# A nanobody against a probable molybdenum cofactor guanylyltransferase

Our starting design was a nanobody set against an acid-rich face of a probable molybdenum cofactor guanylyltransferase from Aquimarina. Every structure here was predicted, and every effect came from comparing models, not from measurement.

Target: MSTDNSTYSLILLAGGNSERMGEDKALKLLKGKTFIDHILEASEEITDHQMIISDHLNHHKRYEYVLPDLIKNKGPLGGIYTGLYHSKTKVNFVVSCDTPFINKKVFESLLLHNNPNYEVIHYKNNPLIGIYKKELSNFLHQTIVEDKLSVRKALSQVKTKTIHNKHLNQYVKNINTPEQFTNALKNY

Starting nanobody: QVQLVESGGGLVQAGGSLRLSCAASRRISRIKAVAWFRQAPGKEREFVAKIALSYGILTYGDSVKGRFTISRDNAEYLVYLQMDSLKPEDTAVYYCAAGPSRYKSTSESVFDYWGQGTQVTVSS

Predicted structure:
């Protein structure tokens, strides 16, 4: 598949609060590379426009293009809004740093289902693996200033499609605990 | 094999200018950042300048900031180093290097591809 690297953007959500865990999951190493590294590498043949949304100073020090949340403490919707606000492209991939095994095939699967009828196309049960259109920027802004922070509820109010491909399940696994990390490595 | 080819080196008097060019094989579509390094005789290789291509972010070494300008020509896939107000201490072999754009680090280790170098000599 030939893609124009200037047609799409990646919005990588890496600003999660780790207070209860005491460590920065986004910089956790998997085979010598951070979760952020893995996700950026997976997207690099799809887009040159990769932005990391995070308020963490260590992310800013390590990575070239990191953007702070425009509106603080608004969860994943706040990060998505920040990315869409800065983006110059209509089609934007949103990926959480929780999914370090993501690969090019996941992005291609999302693109296969992209069309004008949907404002969001996301992987089943994981709205933080998806395509979000820039036109949602104003809606998300309104939603987060009203403190309506549920991703599920916000997406129910816009034209949303879910997709699924069982052959991609291994690439969309969330890694949130040391046990999940260890189990994922065994299957790797 | 990916090749980077530097050109534009030569002899110039102190206070003068040169422009170096870096050309890359089109087979390296994953190249997102280009940097210049230099090595004077008996010294370690030092960072000169970097451009992160997708957003045009520029980084300069302290010794060249304000005198050197890195830029690119999108139509020709060329990266330039414009060197103004040259000093004898700028005398070195200049290397073009390429790699991912995601890191702020200017360490040699983050660049995967290297040219063979071009000599710049600044006479007093």
């Amino acid at each position: 598949m030939s893609t124009d690297n200037s047609t799409y953007s990646l919005i990588l959500l890496a600003g999660g609060n780790s207070e209860r865990m005491g460590e920065d999951k986004a910089l956790k190493l998997l085979k010598g590379k951070t979760f952020i590294d893995h996700i950026l590498e997976a997207s690099e043949e799809i887009t040159d426009h990769q932005m990391i949304i995070s308020d963490h100073l260590n992310h800013h020090k390590r990575y070239e293009y990191v953007l702070p949340d425009l509106i603080k403490n608004k969860g994943p919707l706040g990060g998505i809004y920040t990315g869409l606000y800065h983006s110059k492209t209509k089609v934007n991939f949103v990926v959480s740093c929780d999914t370090p095994f993501i690969n090019k095939k996941v992005f291609e699967s999302l693109l296969l289902h992209n069309n004008p009828n949907y404002e969001v196309i996301h992987y089943k049960n994981n709205p933080l693996i998806g395509i979000y259109k820039k036109e949602l920027s104003n809606f998300l802004h309104q939603t987060i200033v009203e403190d309506k922070l549920s991703v599920r509820k916000a997406l129910s109010q816009v034209k949303t499609k879910t997709i699924h491909n069982k052959h991609l399940n291994q690439y969309v696994k969330n890694i949130n605990t040391p046990e999940q990390f260890t189990n994922a490595l065994k299957n790797y | 094999q990916v090749q980077l080819v530097e050109s534009g080196g030569g002899l110039v008097q102190a206070g003068g200018s040169l422009r170096l060019s870096c050309a890359a094989s089109r087979r390296i579509s994953r190249i997102k950042a280009v940097a210049w390094f230099r090595q004077a005789p008996g010294k370690e290789r030092e960072f000169v300048a970097k451009i992160a291509l997708s957003y045009g972010i520029l980084t300069y070494g302290d010794s060249v900031k304000g005198r050197f300008t890195i830029s690119r020509d999108n139509a020709e896939y060329l990266v330039y180093l414009q060197m103004d107000s040259l000093k004898p201490e700028d005398t070195a072999v200049y290397y073009c290097a390429a790699g991912p754009s995601r890191y702020k680090s200017t360490s040699e280790s983050v660049f995967d591809y290297w040219g063979q170098g071009t000599q710049v000599t600044v006479s007093s």

Numbering runs sequentially along each chain. The binder's CDR1 reached target E44 and D48, while CDR2 lay against D48, H49, Q50, E64 and Y65. In CDR3, R102, Y103 and K104 spanned the target helix carrying D37, L40 and E41 and the stretch from H60 to E64. Each design was compared with the parent, meaning the best design so far.

## The CDR3 tip and CDR1

We begin with S101H+K104I: probably a far worse binder. The model could no longer place the nanobody reliably. Binder K104 had hydrogen-bonded to the backbone of target H60, which an isoleucine side chain cannot do, though the bulkier H101 may also have interfered.

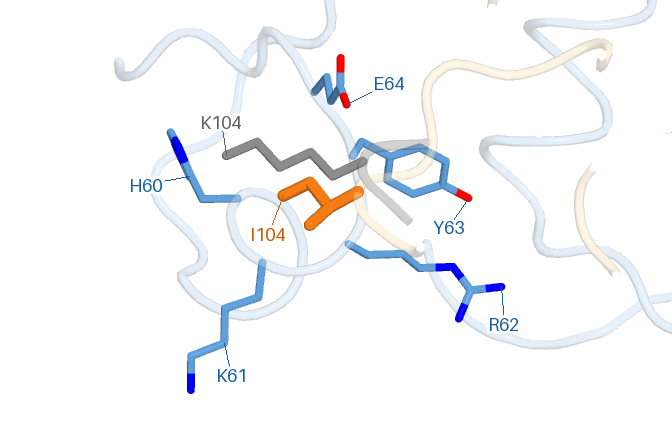
K104I beside target H60 to E64, with the old side chain gray, the new one orange and target residues blue. Here and below, any dashes link polar atoms that lie close in one sampled model; the description keeps to bonds found in a majority of the models.

With I31N, predicted binding was enhanced. The isoleucine had made no lasting contact, but in a shifted pose the asparagine hydrogen-bonded to target D48 and the backbone of E44 and T47. A small amide suits exposed backbone, which apparently outweighed losing the salt bridge from binder K32 to D48. This became the parent.

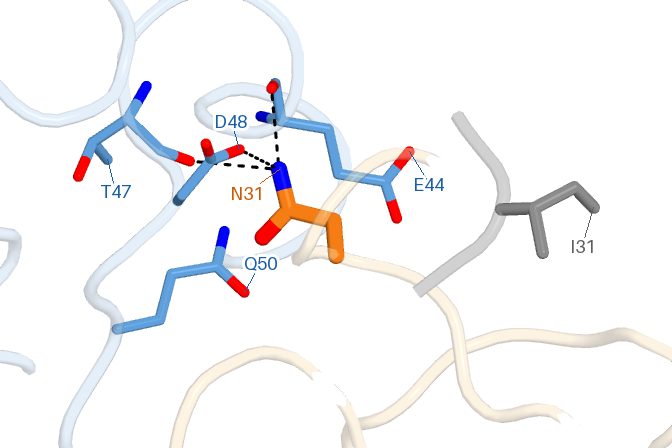
I31N near target E44, T47 and D48, with the old binder laid onto the new pose.

Adding S29N+R30D+I57E was expected to weaken binding. Binder D30 brought a negative charge close to target D48, and E57 gave up the isoleucine's packing against E64. Acids facing acids were a plausible cause, though the changes were not separated.

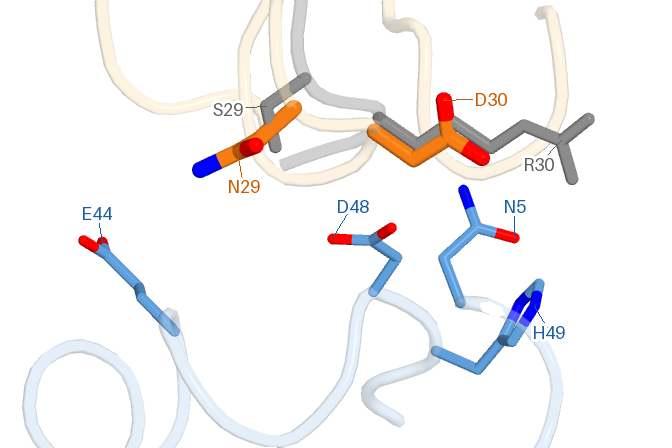
R30D and S29N near target E44, D48 and H49.

## CDR2 and the neighbouring CDR3

Applied to the parent, A52G+S105D favored binding in the model. Yet G52 lost the alanine's contact with target E64, and D105 held no steady contact, so the contacts did not explain the gain. Both changes were carried forward.

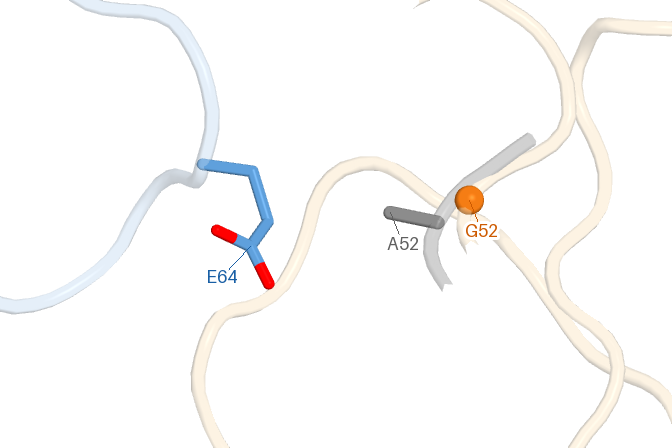
A52G beside target E64.

The predicted affinity of S54Y+Y55W+I57L was much lower than the parent's. Binder Y54 rested on target D48 and H49 but lost the serine's backbone hydrogen bond, and W55 kept Y65 while letting go of H49 and Q50. L57 still met E64. Extra bulk seemed a poor trade for hydrogen bonds.

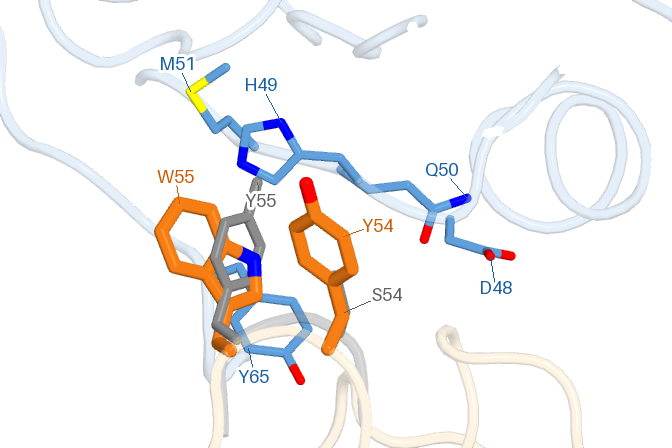
Y55W and S54Y near target D48, H49, Q50 and Y65.

Next came Y55A+T59S+Y103W, probably a much poorer binder. Binder W103 preserved the tyrosine's contacts with target D37 and Y63, and position 59 only grazed E64, as before. Suspicion therefore fell on A55, which had lost all of the tyrosine's contacts.

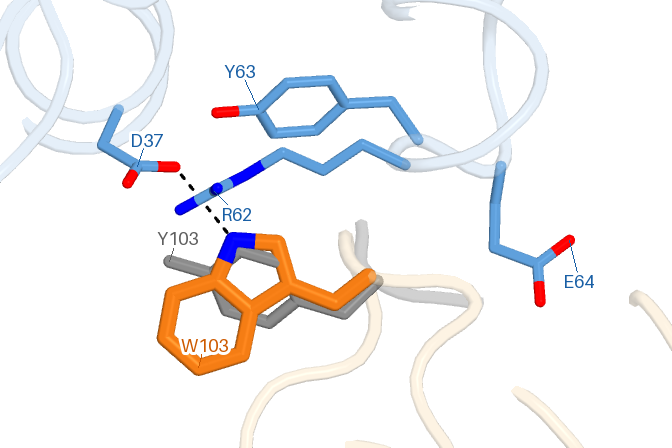
Y103W among target D37, R62, Y63 and E64.

For R102N+Y103F, computed binding was greatly diminished, and no dependable pose emerged. The changes removed the arginine that paired with target D37 and E41, and the hydroxyl that could bond to D37. Either loss might have mattered.

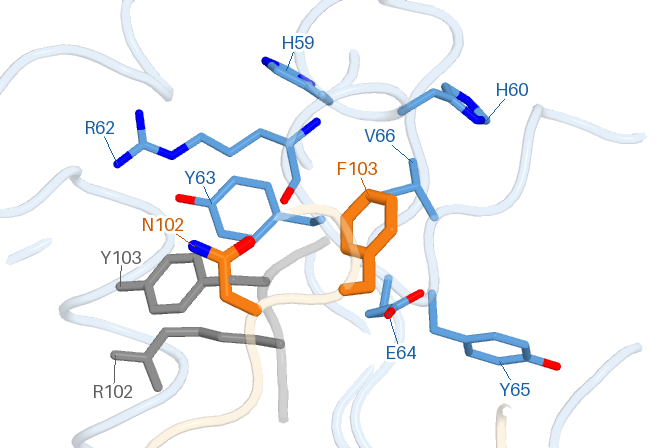
R102N and Y103F near target R62 to Y65, with the variant laid onto the earlier design's pose.

Introducing Y55R+R102G+Y103I was predicted to make binding far weaker. Again the nanobody found no convincing position. Well-engaged side chains in both CDR2 and CDR3 had been replaced together, so no single change could be blamed.

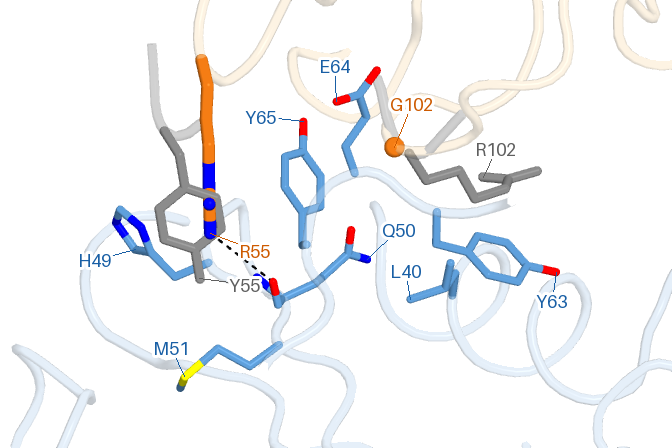
R102G and Y55R near target L40, H49, Q50, Y63 and Y65.

On its own, S54W disfavored binding in the model. The tryptophan touched target S6, D48 and H49, but the hydrogen bond to D48's backbone disappeared, as did binder Y55's packing on Q50. Like the earlier tyrosine, a large ring seemed to fit less well than serine.

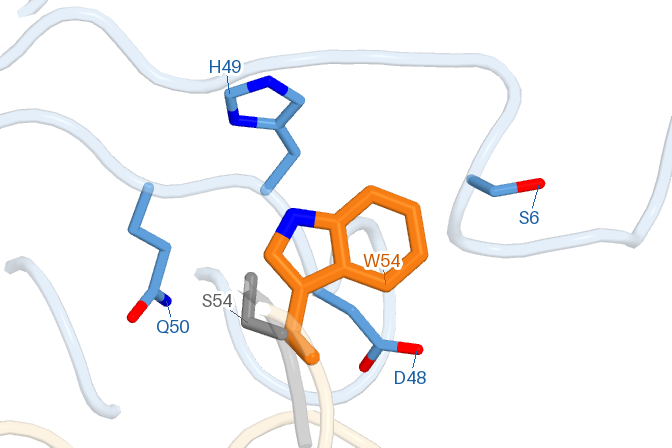
S54W beside target S6, D48, H49 and Q50.

Y55G+K104S had a far lower computed affinity than the parent. Binder G55 merely brushed target Y65. S104 kept its backbone pairing with R62, but lacked the lysine's reach to H60 and its packing along R62 to E64.

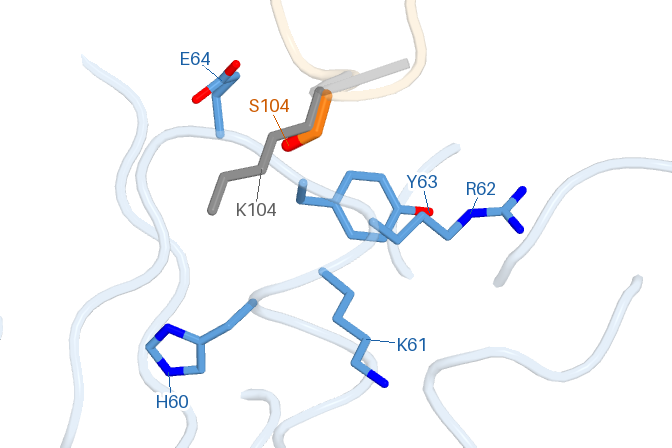
K104S beside target H60 to E64.

## CDR3 against the target helix

Then we had R102W+T106V+D112A, probably a better binder. W102 gave up the arginine's salt bridges but lay across target L40, E41, E44 and Q50, keeping the backbone bond to E64, while binder K32 gained a salt bridge with E44. A broad ring plausibly suited the leucine and the carbon stems of those polar side chains. V106 and A112 made no steady contact, but indirect help could not be excluded. All three changes entered the parent.

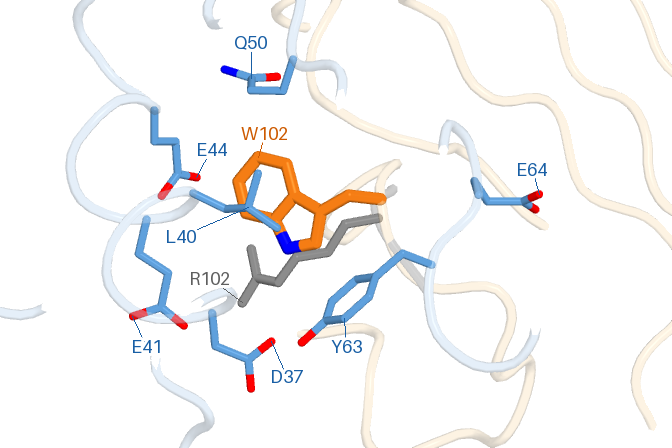
R102W among target D37, L40, E41, E44, Q50 and E64.

In the Y103S mutant, predicted binding fell sharply. The tyrosine had hydrogen-bonded to target D37 and packed against D37 and Y63, whereas serine only skimmed R62 and E64. Its hydroxyl was presumably on too short a stalk.

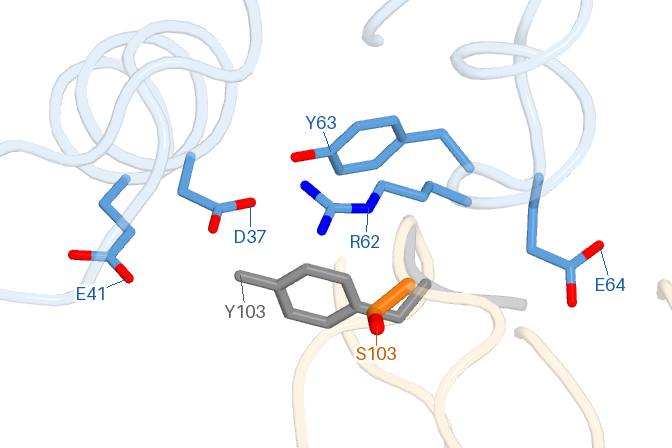
Y103S near target D37, R62, Y63 and E64.

## Across the three loops

Adding S29T+K32S+Y55V was expected to loosen binding. Binder T29 lost a hydrogen bond to target D48, S32 lost the salt bridge to E44, and V55 hardly reached Y65. Contacts gained elsewhere apparently did not compensate.

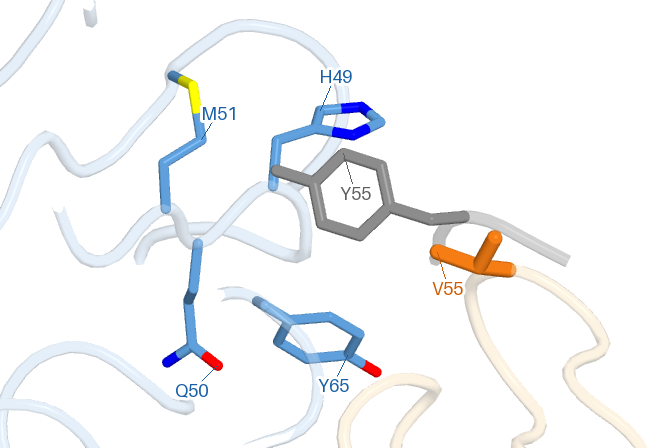
Y55V near target H49, Q50 and Y65.

Applied to the parent, Y103T worked against predicted binding. Like serine, threonine lost target D37 and only grazed the stretch from R62 to E64. The setback was milder, perhaps because binder N31 gained contacts with T47 and Q50.

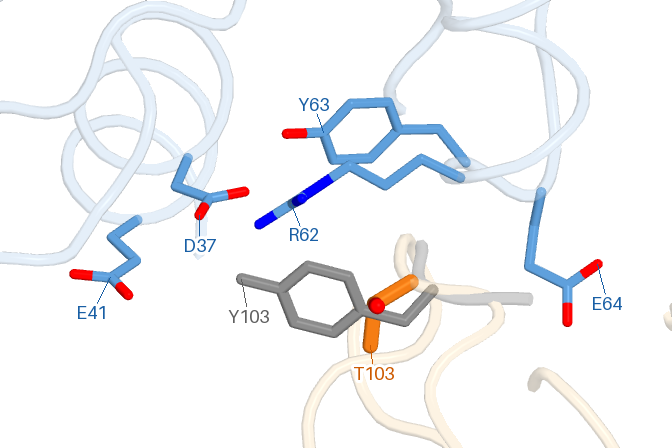
Y103T near target D37, R62, Y63 and E64.

The modelled affinity of N31L was lower. Leucine is close to asparagine in size, but its side chain cannot hydrogen-bond to the backbone of target E44 and T47, and it held no lasting contact. This suggested that polarity was what counted here.

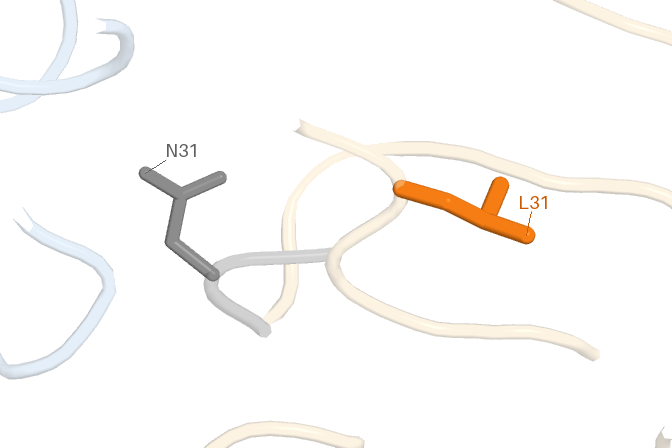
N31L with the old binder laid onto the new pose and no target residue close enough to draw.

Y55I was probably a worse binder. Isoleucine still packed on target Y65 but lost H49 and Q50, including the backbone hydrogen bond. Made alone, this change suggested that a hydrophobic group could not replace tyrosine's ring and hydroxyl.

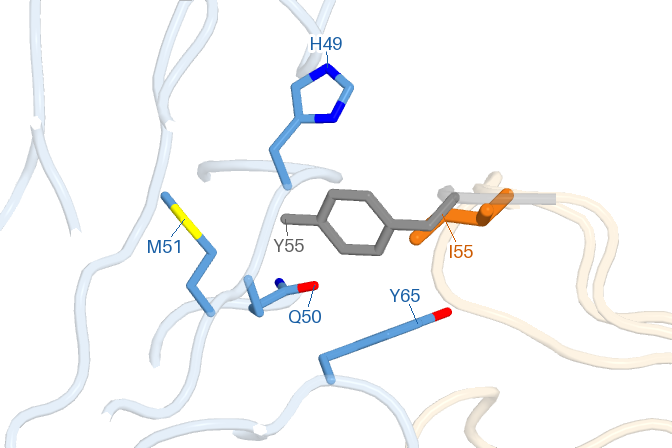
Y55I beside target H49, Q50 and Y65.

With N31I+W102Y, computed binding was diminished. Binder I31 again had no steady contact. Y102 kept target L40 and hydrogen-bonded to E44, but no longer covered E41 or Q50. Losing the asparagine might have been enough, so tyrosine's own effect remained uncertain.

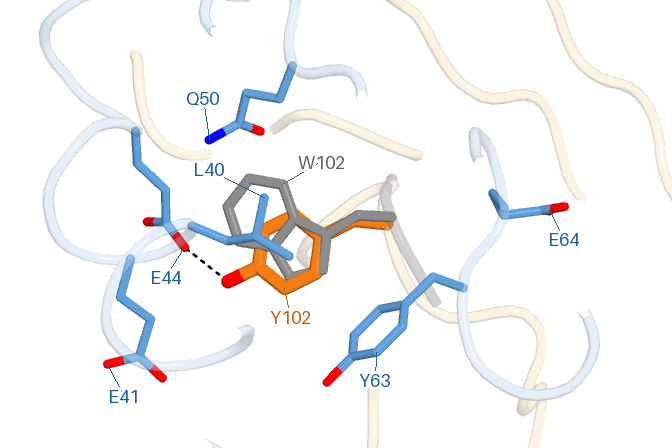
W102Y among target L40, E41, E44, Q50 and E64.

Adding R30H was predicted to make essentially no difference. Histidine packed against target D48, as arginine had, and also touched H49, so a full positive charge seemed dispensable. The parent was retained.

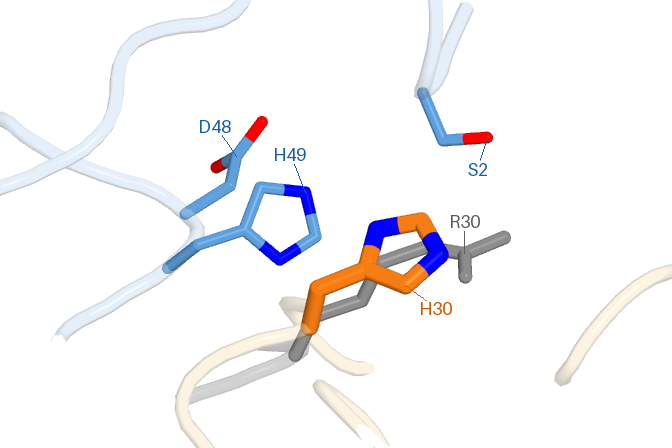
R30H near target S2, D48 and H49.

## The whole interface

The best design carried I31N+A52G+R102W+S105D+T106V+D112A. It had a confidently modelled interface and was predicted to bind far better than the start.

Final nanobody: QVQLVESGGGLVQAGGSLRLSCAASRRISRNKAVAWFRQAPGKEREFVAKIGLSYGILTYGDSVKGRFTISRDNAEYLVYLQMDSLKPEDTAVYYCAAGPSWYKDVSESVFAYWGQGTQVTVSS

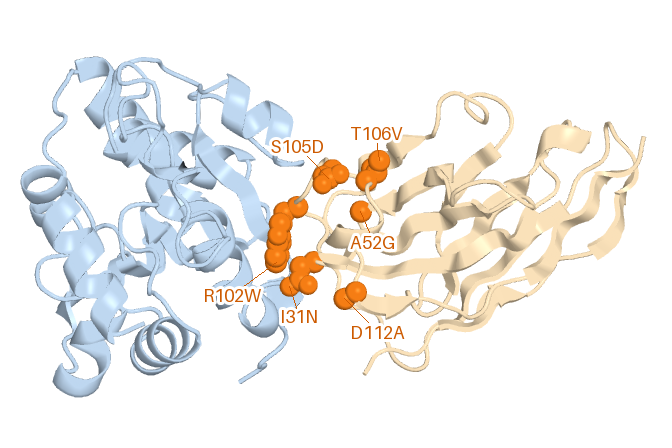
The final complex, with the target pale blue, the binder pale orange and side chains that differ from the start as orange spheres.

So what did this target want? The predictions favored side chains that reached its exposed backbone: asparagine at binder 31 for target E44 and T47, a small serine at 54 for D48, and tyrosine at 55 for Q50, its ring lying against H49 and Y65. In CDR3 they favored a large, hydrogen-bonding aromatic at 103 for D37 and Y63. With less certainty, since those changes came in groups, they favored tryptophan at 102 over L40 and a long lysine at 104 reaching H60. Binder K32 and K50 supplied salt bridges to E44 and E64, while position 30 accepted arginine or histidine.

The predictions argued against aliphatic residues at 31, bulky rings at 54, smaller side chains at 55 or 103 and, more tentatively, acids facing target D48 or E64.